Researcher: The target is late endosomal/lysosomal adaptor and MAPK and MTOR activator 5 from Digenea, possibly just one domain of it. In other animals this protein belongs to the Ragulator complex, which helps anchor growth signalling at the lysosome. Here is the target: MFLIPSQPSYTETVIYMEKMLEDHLSSLQSQPGVTAVQCIDLDGLCLASKGPTNELSCGLLSSVYKHAQNVEDVDDFPVVVIEQDSSSVLLCRSDEVLTAIHKSKA
The starting binder is a nanobody: QVQLQESGGGLVEAGGSLRLSCLGSGLYPRLIAVGWFRQAPGKEREFVASILRAPGDTNYADSVKGRFTISRDNAKNTVYLQMSSLKPEDTAVYYCAGWRRGEPLVWGQGTQVTVSS

The predicted pose of the binder on its target:
């Protein structure tokens, strides 16, 4: 049973949470050259995204990040860049969330 | 699966300060955001403040801006609401709520805050 009587409407309360997340993603996407952003949990689950993205990429990007972190056997949260001829993906970890920032080259 | 428990409520004089805590357990790390809501007697539950788990962006209701501060300690699975310059109109039961996109909110049981004049 997932219904809670006497609660605010789901739409009203979710709007505040969704707005906050949407504003965060929009701020990242508005930066120069950024085409898309994704929030990914470390197990590979897509938590949120904005812009054109490969929906299957969340699992792959989280795996890439985990392997990159293990290469140096460090406890720090490295920044991983996947560089291609016409685009790049920047992977940044904060706490248990991985942010993928997709950029096109000018 | 996720359980949230508020604490830190109580009776406080107008102009005073109080800090609420929202402790998460279970699948708390899969929440994207945590927020505070409040319900005064005879009124609808209203939004107070929310925070993204990462990177930590915040949002506040206009009635509490400049007086309340939401913060998090993800290592402790805890979200805080620091309330300052309290007014009698802030008297309510305060609830924390956890959110993961596409899912219903998860609610705590509430903690009473009473501001006397």
């Amino acid at each position: 049973m997932f219904l809670i009587p006497s609660q605010p409407s789901y739409t009203e309360t979710v709007i505040y949470m969704e707005k906050m997340l949407e504003d965060h993603l929009s701020s990242l996407q508005s930066q120069p050259g950024v085409t898309a952003v994704q929030c990914i949990d470390l197990d590979g689950l897509c938590l949120a995204s904005k812009g054109p993205t490969n929906e299957l990429s969340c699992g792959l990007l989280s795996s890439v990040y985990k392997h990159a972190q293990n290469v140096e056997d460090v406890d720090d949260f490295p920044v991983v860049v996947i560089e291609q001829d016409s685009s790049s993906v920047l992977l940044c970890r904060s706490d248990e969330v991985l942010t993928a920032i997709h950029k096109s080259k000018a | 699966q996720v359980q949230l428990q508020e604490s830190g409520g109580g009776l406080v004089e107008a102009g005073g300060s109080l800090r609420l805590s929202c402790l998460g357990s279970g699948l708390y790390p899969r929440l994207i955001a945590v927020g505070w809501f409040r319900q005064a007697p005879g009124k609808e539950r209203e939004f107070v403040a929310s925070i993204l788990r990462a990177p930590g962006d915040t949002n506040y209701a206009d009635s509490v801006k400049g007086r309340f501060t939401i913060s998090r300690d993800n290592a402790k699975n805890t979200v805080y609401l620091q309330m300052s310059s309290l007014k009698p109109e802030d008297t309510a039961v305060y609830y924390c709520a956890g959110w993961r996109r596409g899912e219903p909110l998860v609610w705590g049981q509430g903690t009473q805050v009473t501001v006397s004049s």
Which surface does it bind?

Modeller: The site centres on one face of a target helix, with Tyr10, Thr13, Val14, Met17, Met20, Leu21 and His24. Beside it lie strand residues Cys39, Leu47, Ser94 and Val97, and acidic Asp95 and Glu96 in a loop. The surface is mostly greasy with a negative rim. On the binder, numbered sequentially along the chain, Ile32, Leu52, Trp99 and Leu105 cover the helix, Pro55 and Asp57 meet His24, and Arg53 pairs with Asp95. All the structures and binding effects here are computed estimates, and only experiments could confirm them.

Researcher: The starting nanobody is the baseline, then. What does the first design, Ala33Pro with Ser50Ile and Asp57Glu, do?

Modeller: Ala33 in CDR1 lies lightly against the target's Met17 and Met20. In CDR2, Ser50 rests on the same two methionines and Asp57 hydrogen-bonds to His24. The trio is predicted to bind more weakly, so the baseline stays. The model finds no reliable placement for the new side chains. Proline's rigidity could disturb CDR1, but the three effects can't be separated.

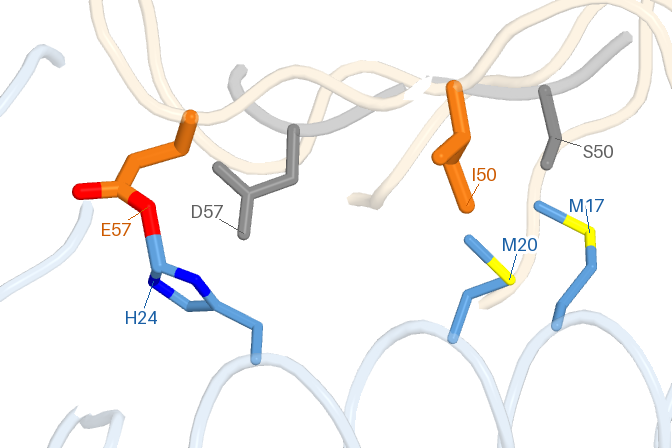
Binder substitutions Ser50Ile and Asp57Glu near the target's Met17, Met20 and His24, with old side chains gray, new ones orange and target residues blue. Here and below, any dashes link polar atoms that lie close in one sampled model; the text counts only contacts that most of the models share.

Researcher: Next is Ile32Tyr, alone. What does the isoleucine do in CDR1?

Modeller: Ile32 sits against the target's Leu21 and Leu47, a purely hydrophobic contact. Tyrosine here is expected to hurt, and the baseline is unchanged. Its position at the interface is uncertain. A likely reason is that tyrosine is bulkier and brings a polar hydroxyl to a greasy spot.

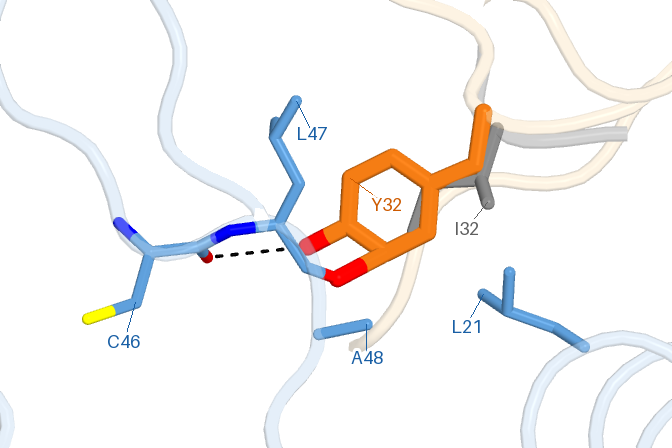
Binder substitution Ile32Tyr near the target's Leu21, Cys46, Leu47 and Ala48.

Researcher: What about Arg53Gly together with Pro55Arg, both in CDR2?

Modeller: Arg53 forms a salt bridge with the target's Asp95, while Pro55 nestles against His24. This design scores below the baseline, which is kept. The predicted complex is too unsure to show new contacts. Glycine cannot replace the lost charge pairing, which may contribute, though Pro55Arg could be equally to blame.

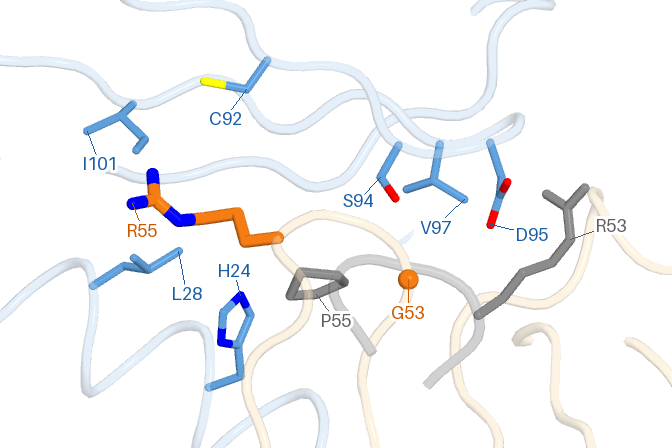
Binder substitutions Arg53Gly and Pro55Arg near the target's His24, Leu28, Cys92, Ser94, Asp95, Val97 and Ile101.

Researcher: Does Gly35Arg add anything? Glycine has no side chain to offer.

Modeller: Gly35, at the end of CDR1, only grazes the target's Met17. Arginine is predicted to impair binding, and the baseline carries on. No dependable pose emerges. The probable problem is size: a long, charged side chain needs room where glycine needed almost none.

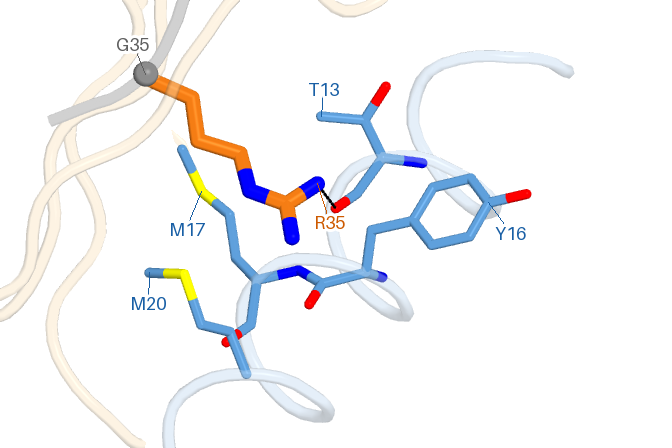
Binder substitution Gly35Arg near the target's Thr13, Tyr16, Met17 and Met20.

Researcher: Now Trp99Phe in CDR3, one aromatic for another.

Modeller: Trp99 covers a broad patch of the target helix: Val14, Met17, Glu18 and Leu21. Phenylalanine is predicted to bind more weakly, so tryptophan stays in the baseline. The new ring can't be placed with confidence. Being smaller, it probably covers less of that patch.

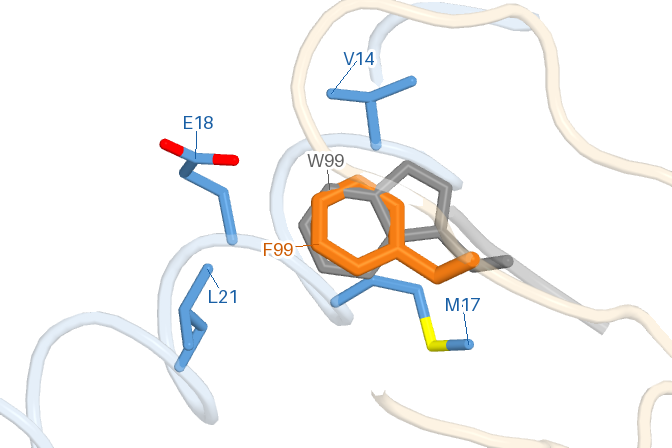
Binder substitution Trp99Phe near the target's Val14, Met17, Glu18 and Leu21.

Researcher: The next design changes three neighbours in CDR2: Ile51Tyr, Ala54Glu and Pro55Phe. What is there to begin with?

Modeller: Ile51 has only marginal contact with the target's Met20, Ala54 touches Ser94 and Val97, and Pro55 sits on His24. The combination is predicted to bind more tightly and becomes the new baseline. Phe55 keeps His24 and adds Cys39 and Val97, while Tyr51 still hardly reaches Met20. Glu54 hydrogen-bonds to Ser94 and to the backbone of Glu96, yet its negative charge lies close to Asp95 and Glu96. The larger hydrophobic surface of Phe55 is a plausible source of the gain, but nothing here isolates it.

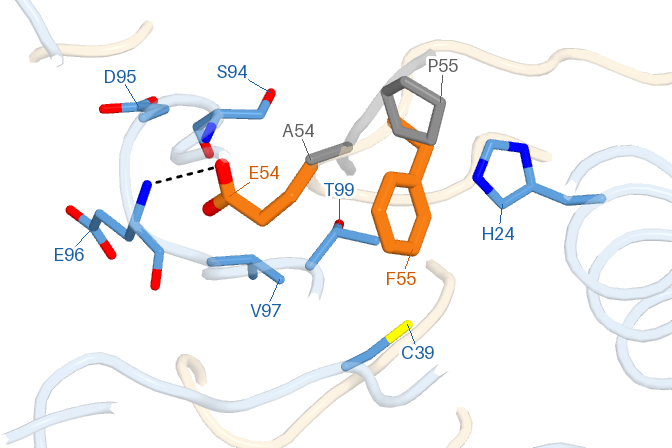
Binder substitutions Ala54Glu and Pro55Phe near the target's His24, Cys39, Ser94, Asp95, Glu96, Val97 and Thr99.

Researcher: On that baseline, how do Leu52Phe, Phe55Tyr and Leu105Asn fare?

Modeller: Leu52 fills a spot among the target's Met20, Leu21 and His24. Phe55 covers His24, Cys39 and Val97, and Leu105 in CDR3 meets Thr13 and Val14. Together the substitutions score far below the baseline, which remains. The modelled interface is no longer trustworthy in detail. Asparagine puts a polar group where leucine made a greasy contact, a possible cause among three.

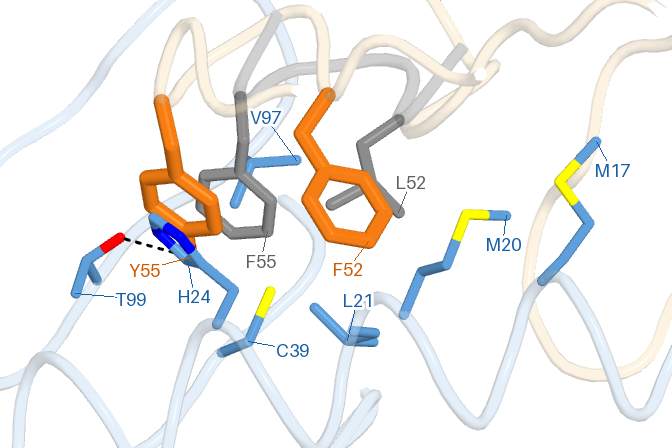
Binder substitutions Leu52Phe and Phe55Tyr near the target's Met17, Met20, Leu21, His24, Cys39, Val97 and Thr99.

Researcher: Then Arg53Leu, Phe55Leu and Asn59Glu?

Modeller: In this baseline Arg53 has just a light contact with the target's Glu96, Phe55 is as before, and Asn59 lies on Met20. The design is expected to hurt binding, and the baseline holds. Leu55 keeps His24 and Cys39 but loses Val97; Leu53 finds no lasting partner; Glu59 still rests on Met20. Leucine's smaller surface at 55 may matter, although the other two changes cloud the picture.

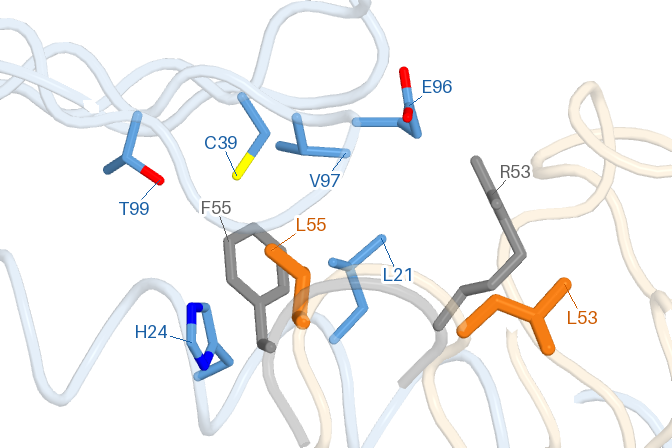
Binder substitutions Arg53Leu and Phe55Leu near the target's Leu21, His24, Cys39, Glu96, Val97 and Thr99.

Researcher: Asp57Lys, Thr58Ala and Leu105Arg come next. Which contacts are at stake?

Modeller: Asp57 hydrogen-bonds to the target's His24 and leans on it, Thr58 brushes Met20, and Leu105 sits on Thr13 and Val14. Binding is predicted to be much weaker, so none of the three is carried forward. Their new contacts can't be read reliably. A charged arginine suits the greasy contact at 105 poorly, which may explain part of the loss.

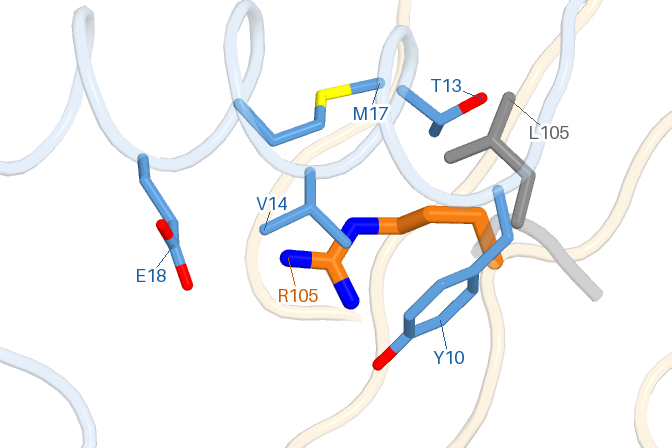
Binder substitution Leu105Arg near the target's Tyr10, Thr13, Val14, Met17 and Glu18.

Researcher: And Gly35Tyr with Leu52Arg and Arg101Gln?

Modeller: Gly35 and Leu52 keep their earlier roles. Arg101, in CDR3, touches the target's Leu21 and Ala48, forms a salt bridge with Glu22 and hydrogen-bonds to the backbone of Ser49. This design is predicted to impair binding severely, and the baseline stands. Again the new side chains have no settled position. Glutamine is neutral and can't keep the salt bridge, but a bulky residue at 35 and a charge at 52 are suspects too.

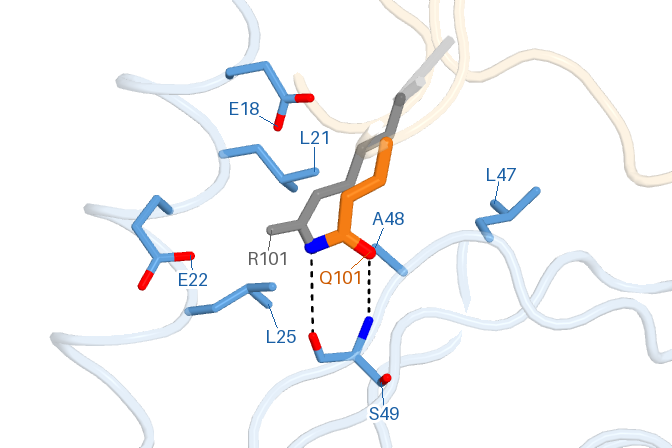
Binder substitution Arg101Gln near the target's Glu18, Leu21, Glu22, Leu25, Leu47, Ala48 and Ser49.

Researcher: What happens with Val34Trp and Phe55Ser?

Modeller: Val34 makes slight contact with the target's Met17, and Phe55 has its three partners, His24, Cys39 and Val97. The pair scores below the baseline, which is retained. Ser55 keeps only His24, and Trp34 gains nothing over valine. Arg53 does pick up Val97, but Ile32 loses Leu21. The small, polar serine probably gives up useful hydrophobic contact, though Val34Trp may add to the damage.

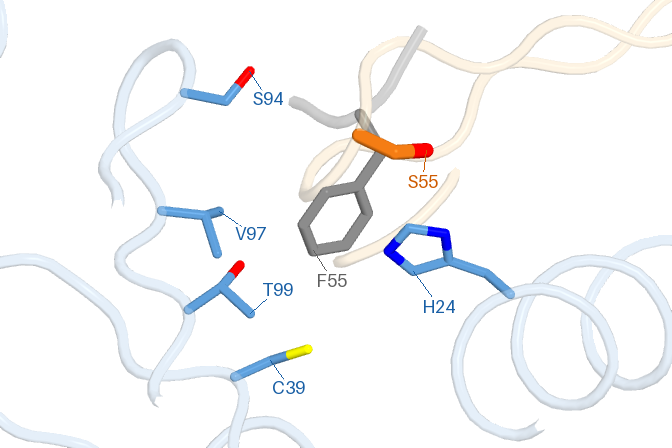
Binder substitution Phe55Ser near the target's His24, Cys39, Ser94, Val97 and Thr99.

Researcher: Try Val34Ile, Ser50Tyr and Leu52Pro. Is Ser50 still on the methionines?

Modeller: Yes, on the target's Met17 and Met20, with Val34 near Met17 and Leu52 among Met20, Leu21 and His24. The design is predicted to bind more weakly; the baseline does not change. The whole binder shifts. Tyr50 now meets Ile4, Tyr16 and Met17, Pro52 and Ile34 have no stable contact, and Asp57 loses His24. Tyrosine's bulk may push the binder out of place, but Leu52Pro could do so as well.

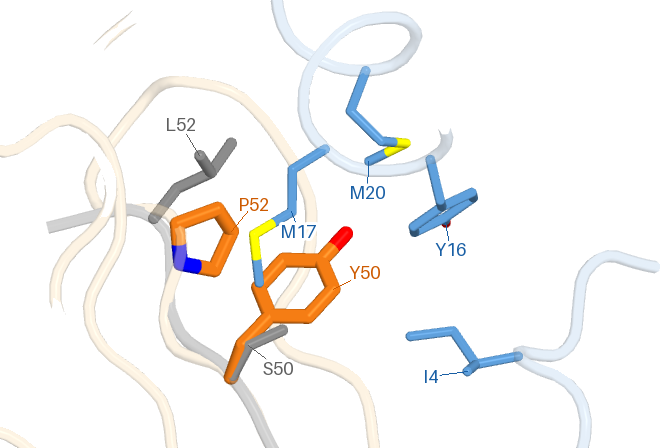
Binder substitutions Ser50Tyr and Leu52Pro near the target's Ile4, Tyr16, Met17 and Met20, with the old binder laid onto the new pose.

Researcher: Ser50Phe, Thr58Ser and Trp99Tyr form the next design.

Modeller: Ser50 and Thr58 are small residues near the target's Met20, and Trp99 still spans Val14, Met17, Glu18 and Leu21. Together the changes are expected to hurt, leaving the baseline in place. The model commits to no clear arrangement. Tyrosine is smaller than tryptophan and may cover less of the helix, but the other changes prevent a firm verdict.

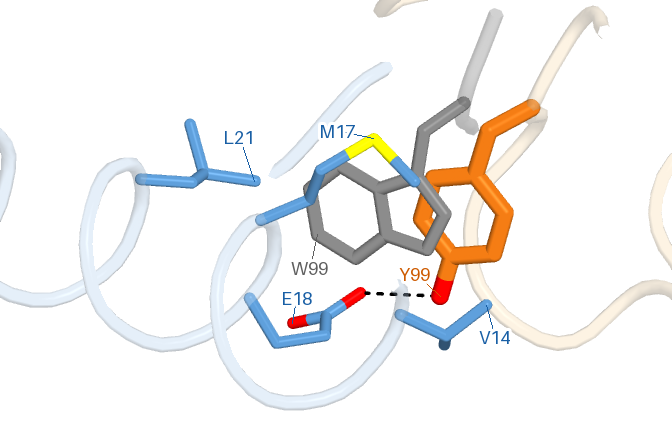
Binder substitution Trp99Tyr near the target's Val14, Met17, Glu18 and Leu21.

Researcher: Phe55Glu, on its own, tests position 55 directly. What does it show?

Modeller: It replaces the aromatic ring over the target's His24, Cys39 and Val97 with a negative charge. Predicted binding is far weaker, and phenylalanine stays in the baseline. The glutamate has no dependable position. With no other change involved, the loss belongs to this substitution, probably because a charged side chain can't replace the hydrophobic contact.

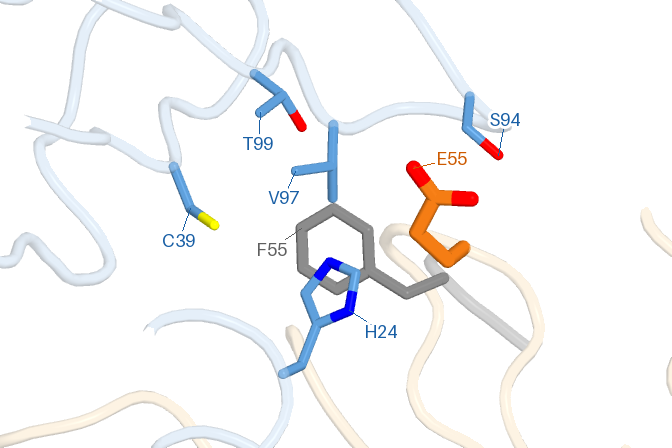
Binder substitution Phe55Glu near the target's His24, Cys39, Ser94, Val97 and Thr99.

Researcher: Arg101Lys keeps the positive charge. Does the shorter side chain matter?

Modeller: Arg101 has the salt bridge with the target's Glu22, the hydrogen bond to the backbone of Ser49, and contact with Leu21 and Ala48. Lysine is predicted to improve binding, so it enters the baseline. Lys101 gives up all of those contacts, sits on Leu47 and hydrogen-bonds to its backbone. Elsewhere, Leu105 gains Tyr10. The contacts at 101 don't explain the improvement, since more appear lost than won.

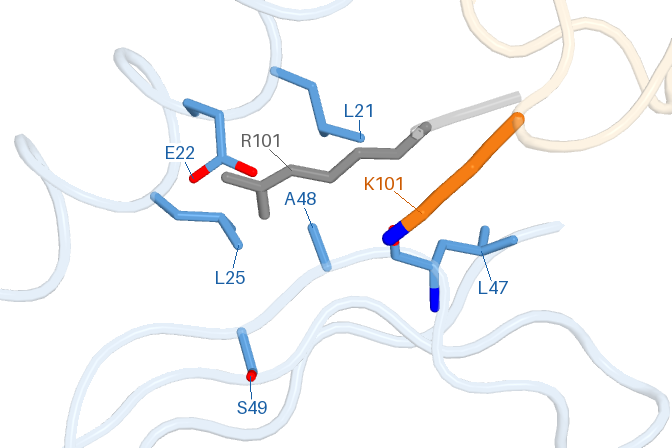
Binder substitution Arg101Lys near the target's Leu21, Glu22, Leu25, Leu47, Ala48 and Ser49.

Researcher: Next, Ala33Thr with Glu54Ala, which returns position 54 to its starting residue.

Modeller: Ala33 rests on the target's Met17. Glu54 hydrogen-bonds around Ser94, Glu96 and Val97 but sits near the like charge of Asp95. This design scores far above the baseline and replaces it. Thr33 keeps Met17 and adds a hydrogen bond to its backbone; Ala54 touches Ser94 and Val97. The binder's Arg72 now forms a salt bridge with Asp95. Removing a negative charge beside an acidic loop likely helps, but the share due to Thr33 is unknown.

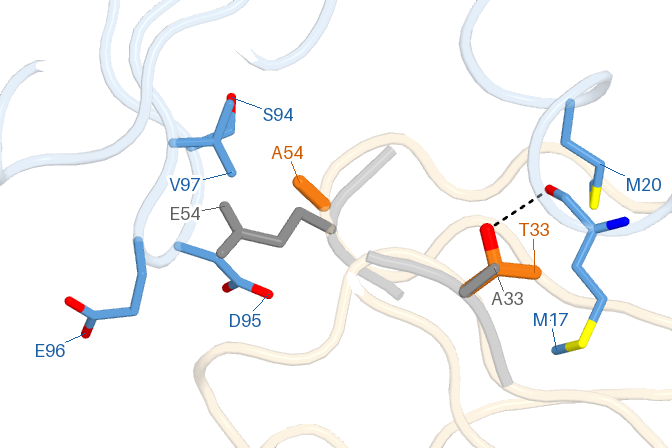
Binder substitutions Ala33Thr and Glu54Ala near the target's Met17, Met20, Ser94, Asp95, Glu96 and Val97.

Researcher: Does Asp57Lys, alone this time, work on the new baseline?

Modeller: Asp57 both hydrogen-bonds to the target's His24 and rests against it. Lysine is predicted to bind more weakly, and the baseline keeps aspartate. Lys57 still lies against His24 but without the hydrogen bond, whose loss is the likeliest reason.

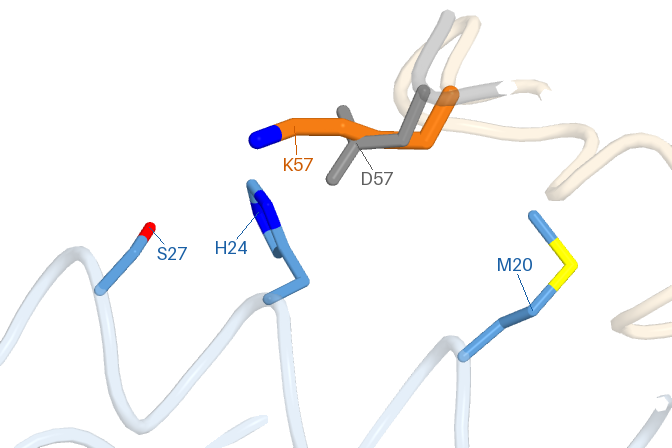
Binder substitution Asp57Lys near the target's Met20, His24 and Ser27.

Researcher: Which design is best overall, and how does it differ from the start?

Modeller: The best is the one with Ala33Thr and Glu54Ala. Relative to the start it carries Ala33Thr, Ile51Tyr, Pro55Phe and Arg101Lys, and it is predicted to bind far more tightly. Its sequence is: QVQLQESGGGLVEAGGSLRLSCLGSGLYPRLITVGWFRQAPGKEREFVASYLRAFGDTNYADSVKGRFTISRDNAKNTVYLQMSSLKPEDTAVYYCAGWRKGEPLVWGQGTQVTVSS

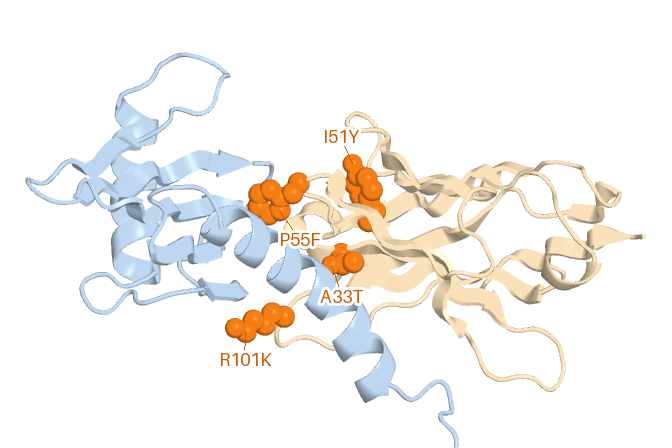
The whole final complex, with the target pale blue, the binder pale orange, and the side chains that differ from the start shown as orange spheres.

Researcher: What does this target want from a binder?

Modeller: The predictions favor a hydrophobic core over the helix, framed by well-placed polar contacts. Position 55 wants phenylalanine over His24, Cys39 and Val97: glutamate alone is far worse, and tyrosine, leucine and serine all appear in losing combinations. Position 99 wants tryptophan's breadth, since phenylalanine alone loses. Ile32 should stay aliphatic rather than become tyrosine. Leucine looks best at 52 and 105, though every alternative there was tested in company.

Small residues suit the tight places. Arginine at 35 hurts by itself, and larger side chains at 50 appear only in losing designs. Threonine at 33 looks promising for its bond to the backbone of Met17, but its effect isn't isolated.

Charge needs care. Asp57 should keep its hydrogen bond to His24, and lysine beats arginine at 101 for reasons the contacts leave open. Near Asp95 and Glu96, positive residues such as Arg53 and Arg72 make sense, while a negative one at 54 is best avoided. That last advice is tentative: Glu54 arrived in a design that improved and left in one that improved much more, each time alongside other changes.